# Side-chain replacements in an antibody Fv directed at a VOC domain-containing protein

Target, a VOC domain-containing protein from Alphaproteobacteria: MIGYVMVGTNDIKQSLKLYDKILPFAGMKKIESTSDYVGYASIFSDDEKITFYITKPYNGKNATFGNGSMIAFLCQDKQSVDNFHRIGLENGAKDEGAPGFRPGYEDYFSYLRDFDGNKICAYYELSK

Starting antibody Fv: VH: EVQLQQSGPELEKPGASVKISCMASGYTFTDYFMNWVKQSNGKSLEWIGNIDSDNGKTRYNQKFKDKATLTVDKSSSTAYMQLKSLTSEDSAVYYCARTQGKKSVGFVLAYWGQGTSVTVSS VL: DIVMTQSPATLSVTPGDRVSLSCRASQSVAYFLHWYQQKSHESPRLLIKYAMIQVIPSRFSGSGSGSDFTLSINSVEPEDVGVYYCQNEDELPATFGSGTKLEIK

The predicted pose of the binder on its target:
Amino acid sequence: MIGYVMVGTNDIKQSLKLYDKILPFAGMKKIESTSDYVGYASIFSDDEKITFYITKPYNGKNATFGNGSMIAFLCQDKQSVDNFHRIGLENGAKDEGAPGFRPGYEDYFSYLRDFDGNKICAYYELSK
Amino acid sequence: EVQLQQSGPELEKPGASVKISCMASGYTFTDYFMNWVKQSNGKSLEWIGNIDSDNGKTRYNQKFKDKATLTVDKSSSTAYMQLKSLTSEDSAVYYCARTQGKKSVGFVLAYWGQGTSVTVSS
Amino acid sequence: DIVMTQSPATLSVTPGDRVSLSCRASQSVAYFLHWYQQKSHESPRLLIKYAMIQVIPSRFSGSGSGSDFTLSINSVEPEDVGVYYCQNEDELPATFGSGTKLEIK
Repeated sequence: MIGYVMVGTNDIKQSLKLYDKILPFAGMKKIESTSDYVGYASIFSDDEKITFYITKPYNGKNATFGNGSMIAFLCQDKQSVDNFHRIGLENGAKDEGAPGFRPGYEDYFSYLRDFDGNKICAYYELSK
Repeated sequence: EVQLQQSGPELEKPGASVKISCMASGYTFTDYFMNWVKQSNGKSLEWIGNIDSDNGKTRYNQKFKDKATLTVDKSSSTAYMQLKSLTSEDSAVYYCARTQGKKSVGFVLAYWGQGTSVTVSS
Repeated sequence: DIVMTQSPATLSVTPGDRVSLSCRASQSVAYFLHWYQQKSHESPRLLIKYAMIQVIPSRFSGSGSGSDFTLSINSVEPEDVGVYYCQNEDELPATFGSGTKLEIK
């Protein structure tokens, strides 16, 4: 089990404007916000344990994205995937793949890049 | 067992003030926000505001910021709401309510007091 | 402020009926919507949090996201008489719908 994941940012205020708008469609709520990081937890957990962070890099250098790295957020339906993507584009994310099915997969996916180039996915599992 | 026990019914004249109490038990009072809700005519529900029971910091619905004042007494685990300059429009039932989660940004109102009726006579 | 519109205002049903109550938000609130039941002379009681999560296992279920939400009662019983409210928590102030009154024919 992954306990939490972190993505780096060069501008926390700009990034939280995006993530505050899209993460609710993945059933995530903001728990903690500081000048250095923001943390989100699942609405499906009563313990409010943060599982996703946006942070200034610990070493104080510029945030970068890793080629081939991606964070996928599980949504509860296709409409949430659509809204995650549309709202993301409206709030400055870059389109990396419109909502839809992909060849060889039964699930419904969309892809964005945030302001720091981090690749994020919203998806819905039809087989579950 | 979480319990919120509110003070009894109030009958007041226009222009007066009233202070409603909400005594909490069954949990650590300072770990949670206390919310206040107005119910008019037995139907309409309106969020008034909340207070951090530890440090006394408040947030108000803009509609009520000049009407209601929220305070807490940590030593008695009691939250208070004062309504000032009463008019007939303030006649309602008022509830205190605690969130499900500790000091979260959410407003899942899991525990409710029994309500306090305020009647403002003409 | 986010306006929560509930329909119908009153729903008259026969015990055993399967019924649905509607709540619409004036803008998207994602899943940040809760349902409350208020019986006569009682305080509101939380039934459903975050659109679909049952607080107590029951005949009540919630569905929807964004701006359109439904509370469903699988088989209505006489003790279900009361008023049902939806509440948004997406932004301040938290706002409530005007309620749907459920009554038995």

The site combined nonpolar target residues (Pro24, Phe25, Ile43, Phe44) with polar and charged ones (Lys29, Asp46, Glu48, Gln76, Ser80). The light chain covered most of it, chiefly through CDR-L1 and CDR-L2, while heavy-chain CDR-H3 reached target Glu48. Residues are numbered sequentially along each chain, not by an antibody convention.

All structures and binding outcomes described here were computed, not measured. Each candidate was built on and compared with the reference, the best design up to that point.

## Candidate 1

When light-chain p.Tyr31Leu and p.Met52Arg were introduced, the predicted verdict was impaired binding. In CDR-L1, Tyr31 had rested against target Phe25, Ile43 and Gln76 and hydrogen-bonded to Ser80. In CDR-L2, Met52 had lain against target Phe44 and Gln76. Leucine lacked the ring and hydroxyl, and arginine added charge, but the candidate could not be placed reliably and neither change could be blamed alone.

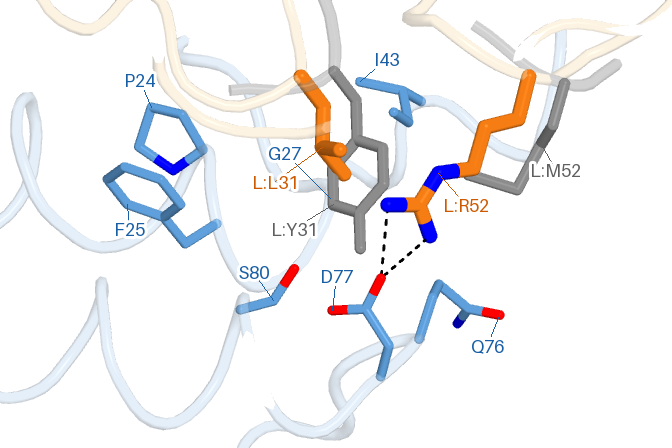
Light-chain p.Tyr31Leu and p.Met52Arg, with old side chains gray, new ones orange, and target residues, including Phe25, Gln76 and Ser80, blue. In every panel, a dashed line is a polar contact in that particular model; the text counts only contacts that most of the models share.

## Candidate 2

Light-chain p.Tyr31Glu and p.Phe32Trp rendered the antibody a less potent binder in the prediction. Phe32 had continued the aromatic face of CDR-L1 across target Pro24, Lys29 and Ile43. A carboxylate beside a larger ring may have spoiled that fit, although no dependable complex emerged to show how.

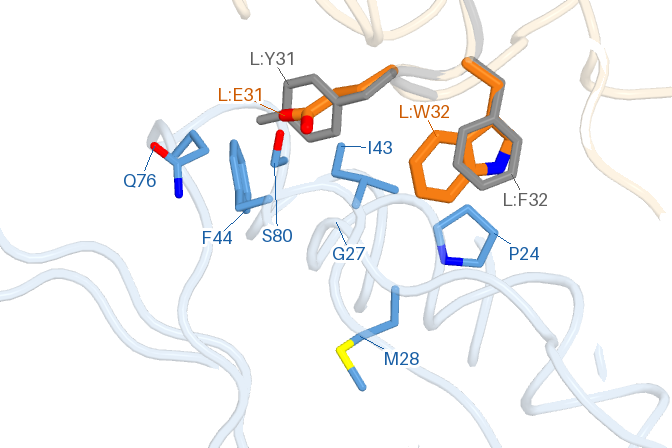
Light-chain p.Tyr31Glu and p.Phe32Trp, superimposed on the reference pose, with target Pro24, Ile43 and Ser80.

## Candidate 3

Taken together, heavy-chain p.Ser104Lys and light-chain p.Tyr31Leu appeared to disfavor predicted binding. Ser104, in CDR-H3, had hydrogen-bonded to target Glu48. Lysine could in principle have paired with that acid, but the binding geometry was uncertain, and the simultaneous loss of the light-chain tyrosine obscured its effect.

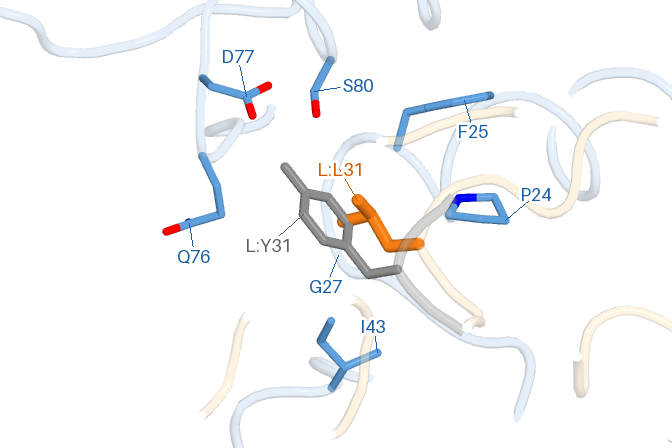
Light-chain p.Tyr31Leu with target Phe25, Ile43, Gln76 and Ser80.

## Candidate 4

The model indicated that heavy-chain p.Gly101Ala with light-chain p.Tyr31Asn weakened the interface. Gly101, in CDR-H3, had only grazed target Glu48. Alanine may have restricted that loop, and asparagine was probably too small to cover target Phe25 and Ile43 as tyrosine had. No trustworthy arrangement was available to check either inference.

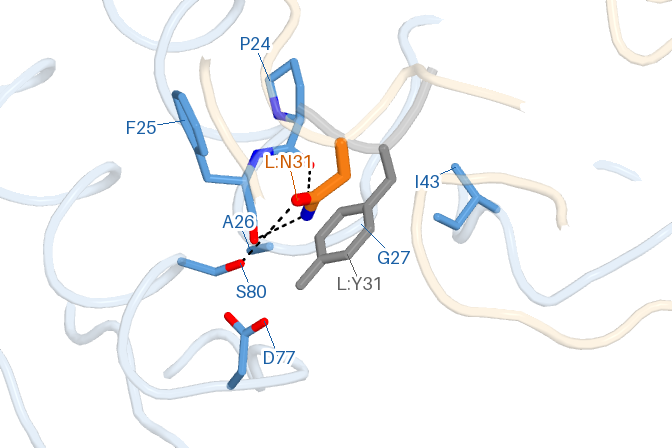
Light-chain p.Tyr31Asn with target Phe25, Ile43 and Ser80.

## Candidate 5

The antibody with light-chain p.Ile53Phe was a weaker predicted hit than the reference. Ile53, in CDR-L2, had leaned on target Phe44, whereas the candidate found no convincing placement. Since both side chains were hydrophobic, size or shape was the likelier problem.

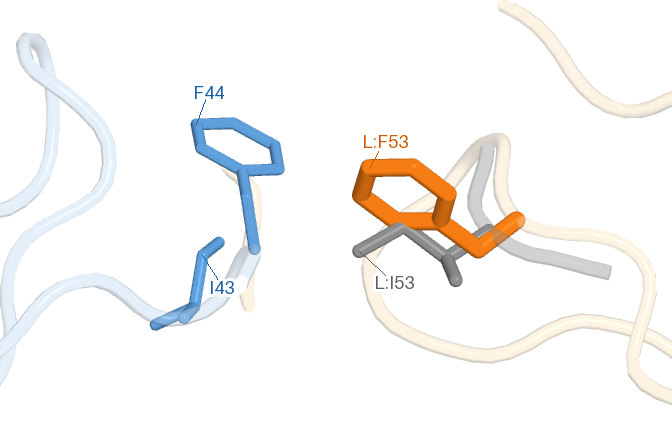
Light-chain p.Ile53Phe with target Ile43 and Phe44.

## Candidate 6

With heavy-chain p.Ser104Tyr, engagement with the target was expected to fade. Serine's hydrogen bond to target Glu48 gave way to a poorly defined complex. Tyrosine kept a hydroxyl but held it much farther from the backbone, perhaps too far for that bond.

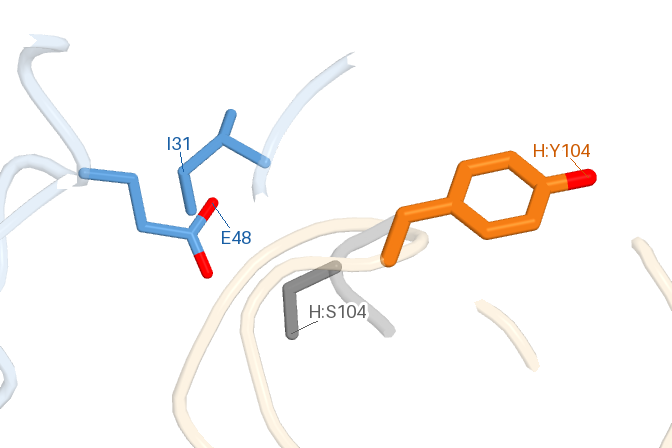
Heavy-chain p.Ser104Tyr, superimposed on the reference pose, with target Ile31 and Glu48.

## Candidate 7

When light-chain p.Tyr31Lys was introduced alone, the computed verdict was impairment. No reliable binding mode remained. A flexible, charged chain was presumably a poor substitute for a flat ring against target Phe25 and Ile43, consistent with the earlier candidates that had lost this tyrosine.

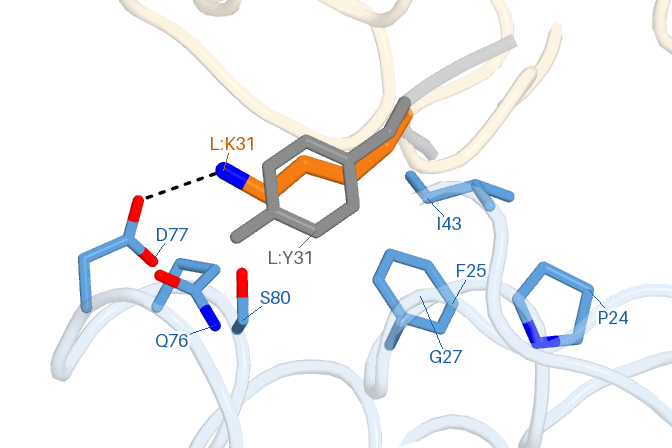
Light-chain p.Tyr31Lys with target Phe25, Ile43, Gln76 and Ser80.

## Candidate 8

Light-chain p.Ala30Met made the antibody less potent in modelled binding. Ala30, in CDR-L1, had fitted its methyl group against the target helix at Pro24 and Phe25. Methionine may have needed more room, though its contacts could not be assigned with confidence. The starting design remained the reference.

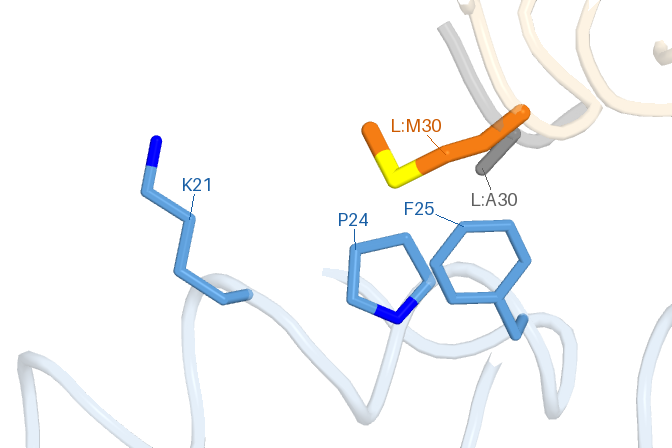
Light-chain p.Ala30Met with target Lys21, Pro24 and Phe25.

## Candidate 9

Taken on its own, heavy-chain p.Asp52Tyr appeared to favor predicted binding. The replacement exchanged a negative charge in CDR-H2 for an aromatic ring, but neither residue touched the target consistently, so the contacts did not explain the gain. This candidate became the reference.

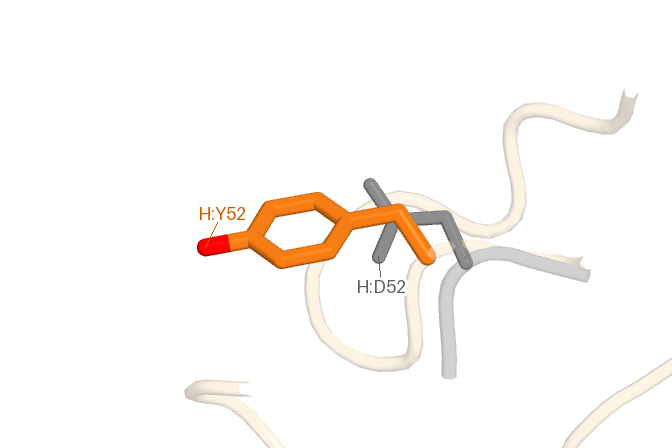
Heavy-chain p.Asp52Tyr, with no target residue near enough to draw.

## Candidate 10

According to the model, light-chain p.Lys49Arg and p.Glu91Val weakened the interface. Framework Lys49 had formed a salt bridge with target Asp46, and Glu91 in CDR-L3 had brushed target Lys21. Arginine preserved a charge but altered its geometry, while valine removed one. Either might have disturbed the electrostatic match, and the complex was too uncertain to distinguish them.

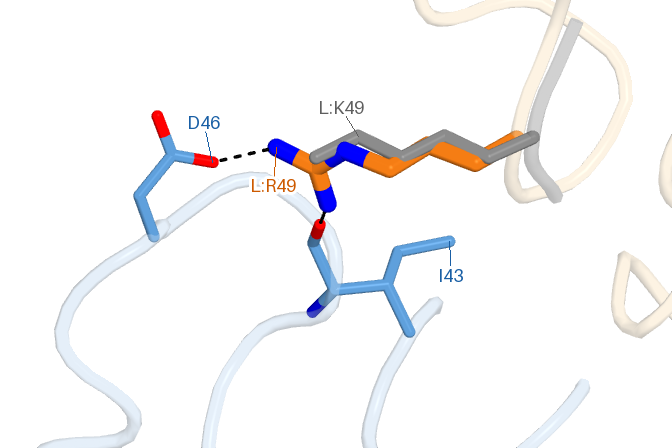
Light-chain p.Lys49Arg with target Ile43 and Asp46.

## Candidate 11

The antibody carrying heavy-chain p.Lys103Ile and light-chain p.Tyr50Trp was computed to be a weaker hit than the reference. Lys103, in CDR-H3, had lain along target Ile31, its backbone hydrogen-bonded to Glu48. Tyr50, in CDR-L2, had hydrogen-bonded to target Lys29 and contacted Ile43. Loss of the tyrosine hydroxyl was a possible cause, but the changes came together and yielded no credible orientation.

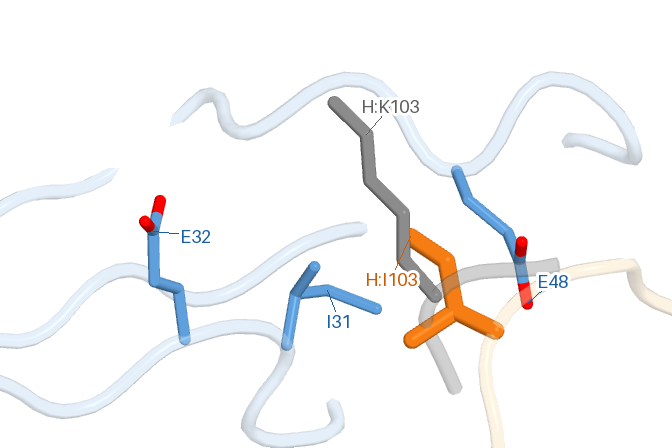
Heavy-chain p.Lys103Ile with target Ile31, Glu32 and Glu48.

## Candidate 12

With heavy-chain p.Lys103Thr and p.Val105Phe, engagement with the target was predicted to intensify greatly. Thr103 kept the packing against target Ile31 and the backbone hydrogen bond to Glu48, and added packing against Glu48 and a hydrogen bond to the Ile31 backbone. Where Val105 had scarcely reached target Lys30, Phe105 spread across Lys30, Ile31, Glu32 and Ser33.

A short hydroxyl-bearing side chain and a broad ring plausibly fastened CDR-H3 to this target strand, although their separate shares were unknown. Both were carried forward, alongside heavy-chain Tyr52, in the new reference.

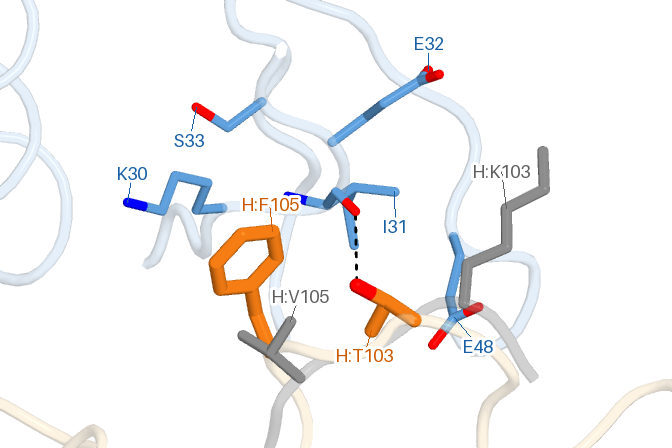
Heavy-chain p.Lys103Thr and p.Val105Phe with target Lys30 through Ser33 and Glu48.

## Candidate 13

Once heavy-chain p.Lys102Thr was introduced, the predicted result was poorer binding. This CDR-H3 position retained its backbone hydrogen bond to target Glu48, and threonine even added a bond to the same residue, so the contacts did not account for the decline. Losing a positive charge near the acid may have outweighed the new bond.

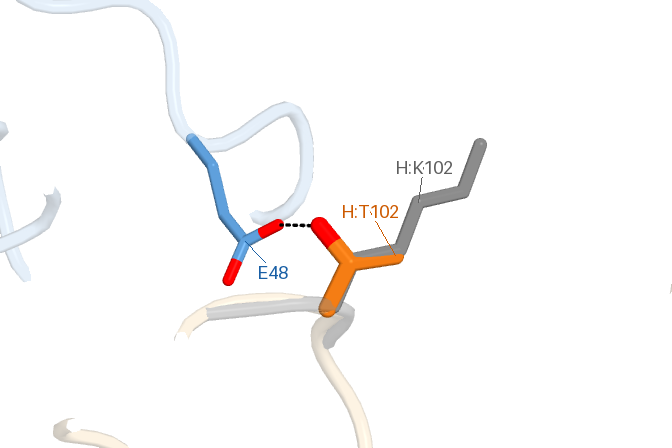
Heavy-chain p.Lys102Thr with target Glu48.

## Candidate 14

Light-chain p.Tyr31Phe and p.Met52Arg left the antibody with lower predicted binding potency. Phe31 still met target Phe25 and Gln76 but lost the Ile43 contact and the Ser80 hydrogen bond. Arg52 traded methionine's packing against target Phe44 for a salt bridge with Asp77. The ion pair apparently did not repay these losses, though neither replacement was tested alone.

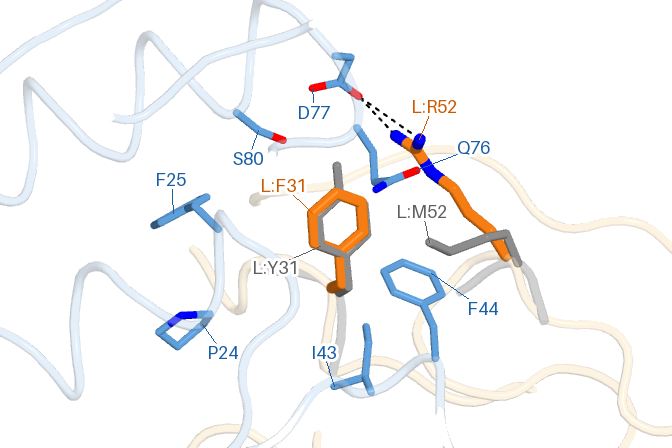
Light-chain p.Tyr31Phe and p.Met52Arg with target Phe25, Phe44, Asp77 and Ser80.

## Candidate 15

In isolation, light-chain p.Tyr50Trp appeared to disfavor computed binding. Tryptophan stayed against target Lys29 and Ile43, but the hydrogen bond to Lys29 disappeared. A tyrosine hydroxyl could accept a hydrogen bond as the indole nitrogen could not, which may have explained the preference.

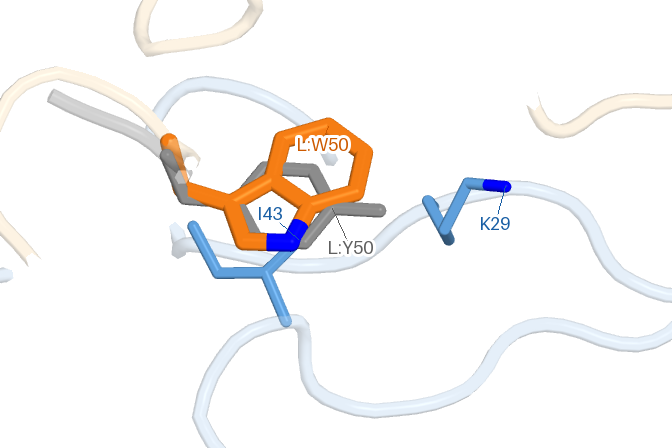
Light-chain p.Tyr50Trp with target Lys29 and Ile43.

## Candidate 16

The model suggested that heavy-chain p.Leu109Met left the interface about as strong as before. Neither hydrophobic side chain at this CDR-H3 position made persistent contact with the target. The reference kept its leucine.

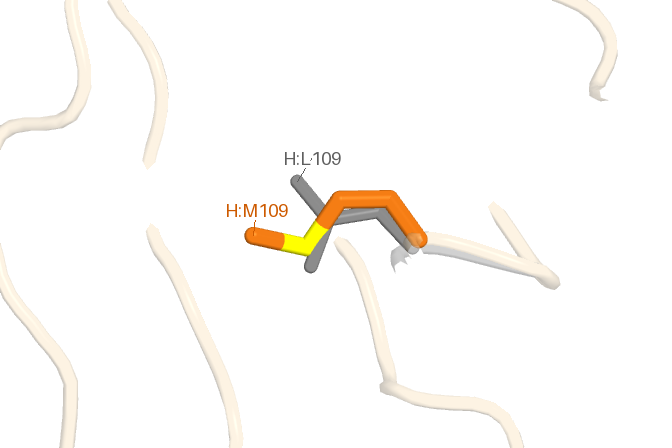
Heavy-chain p.Leu109Met, with no target residue close enough to show.

## Candidate 17

With light-chain p.Tyr31Glu, predicted engagement with the target faded sharply. Tyrosine's packing and hydrogen bond were reduced to glancing contacts with target Pro24, Phe25, Gly27, Ile43, Gln76 and Ser80. Light-chain Met52 regained contact with target Gln76, without rescuing the candidate. Since lysine had also lowered predicted binding, the patch seemed to prefer a neutral ring to either charge.

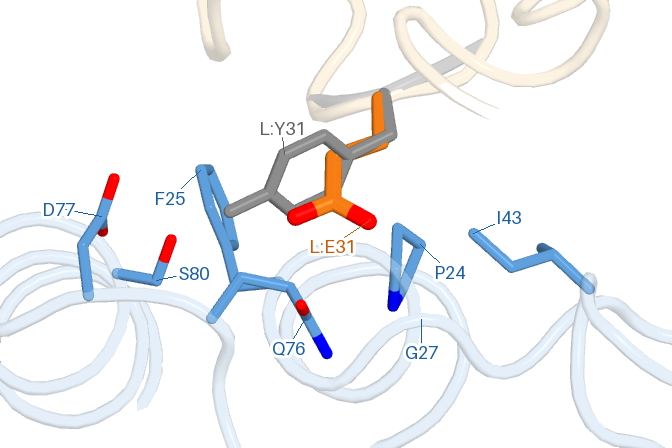
Light-chain p.Tyr31Glu with target Phe25, Ile43, Gln76 and Ser80.

## The resulting design and the target's preferences

Candidate 12 was the best overall, carrying heavy-chain p.Asp52Tyr, p.Lys103Thr and p.Val105Phe with an unchanged light chain. Its predicted binding was far better than that of the starting design, and confidence in its modelled interface was moderate.

Final sequence: VH: EVQLQQSGPELEKPGASVKISCMASGYTFTDYFMNWVKQSNGKSLEWIGNIYSDNGKTRYNQKFKDKATLTVDKSSSTAYMQLKSLTSEDSAVYYCARTQGKTSFGFVLAYWGQGTSVTVSS VL: DIVMTQSPATLSVTPGDRVSLSCRASQSVAYFLHWYQQKSHESPRLLIKYAMIQVIPSRFSGSGSGSDFTLSINSVEPEDVGVYYCQNEDELPATFGSGTKLEIK

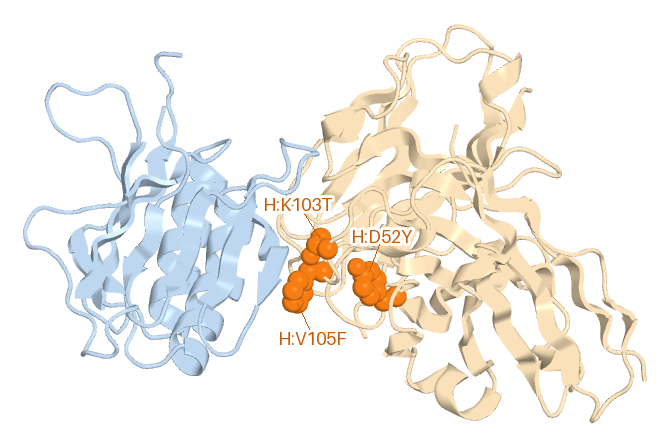
The final complex, with the target pale blue, the antibody pale orange, and side chains differing from the start as orange spheres.

On the light chain, the predictions favored keeping Tyr31 and Tyr50, which combined aromatic packing with hydrogen bonds to target Ser80 and Lys29, respectively. They also preferred small Ala30 against the target helix and branched Ile53 against target Ile43 and Phe44. Light-chain Phe32 and Met52 supplied further packing, and Lys49 the salt bridge to target Asp46, but these were only replaced alongside other residues, so their individual requirements remained open.

On the heavy chain, the predictions favored hydroxyl-bearing Thr103 together with aromatic Phe105 along the target strand from Lys30 to Ser33, and positive Lys102 and small Ser104 near target Glu48. Heavy-chain Tyr52 was preferred to aspartate for no evident structural reason.

The predictions argued against charge at light-chain position 31, tryptophan at light-chain position 50, and extra bulk at light-chain positions 30 and 53 or heavy-chain position 104. Overall, they favored preserving the light-chain footprint while extending the contact of CDR-H3 with the target strand.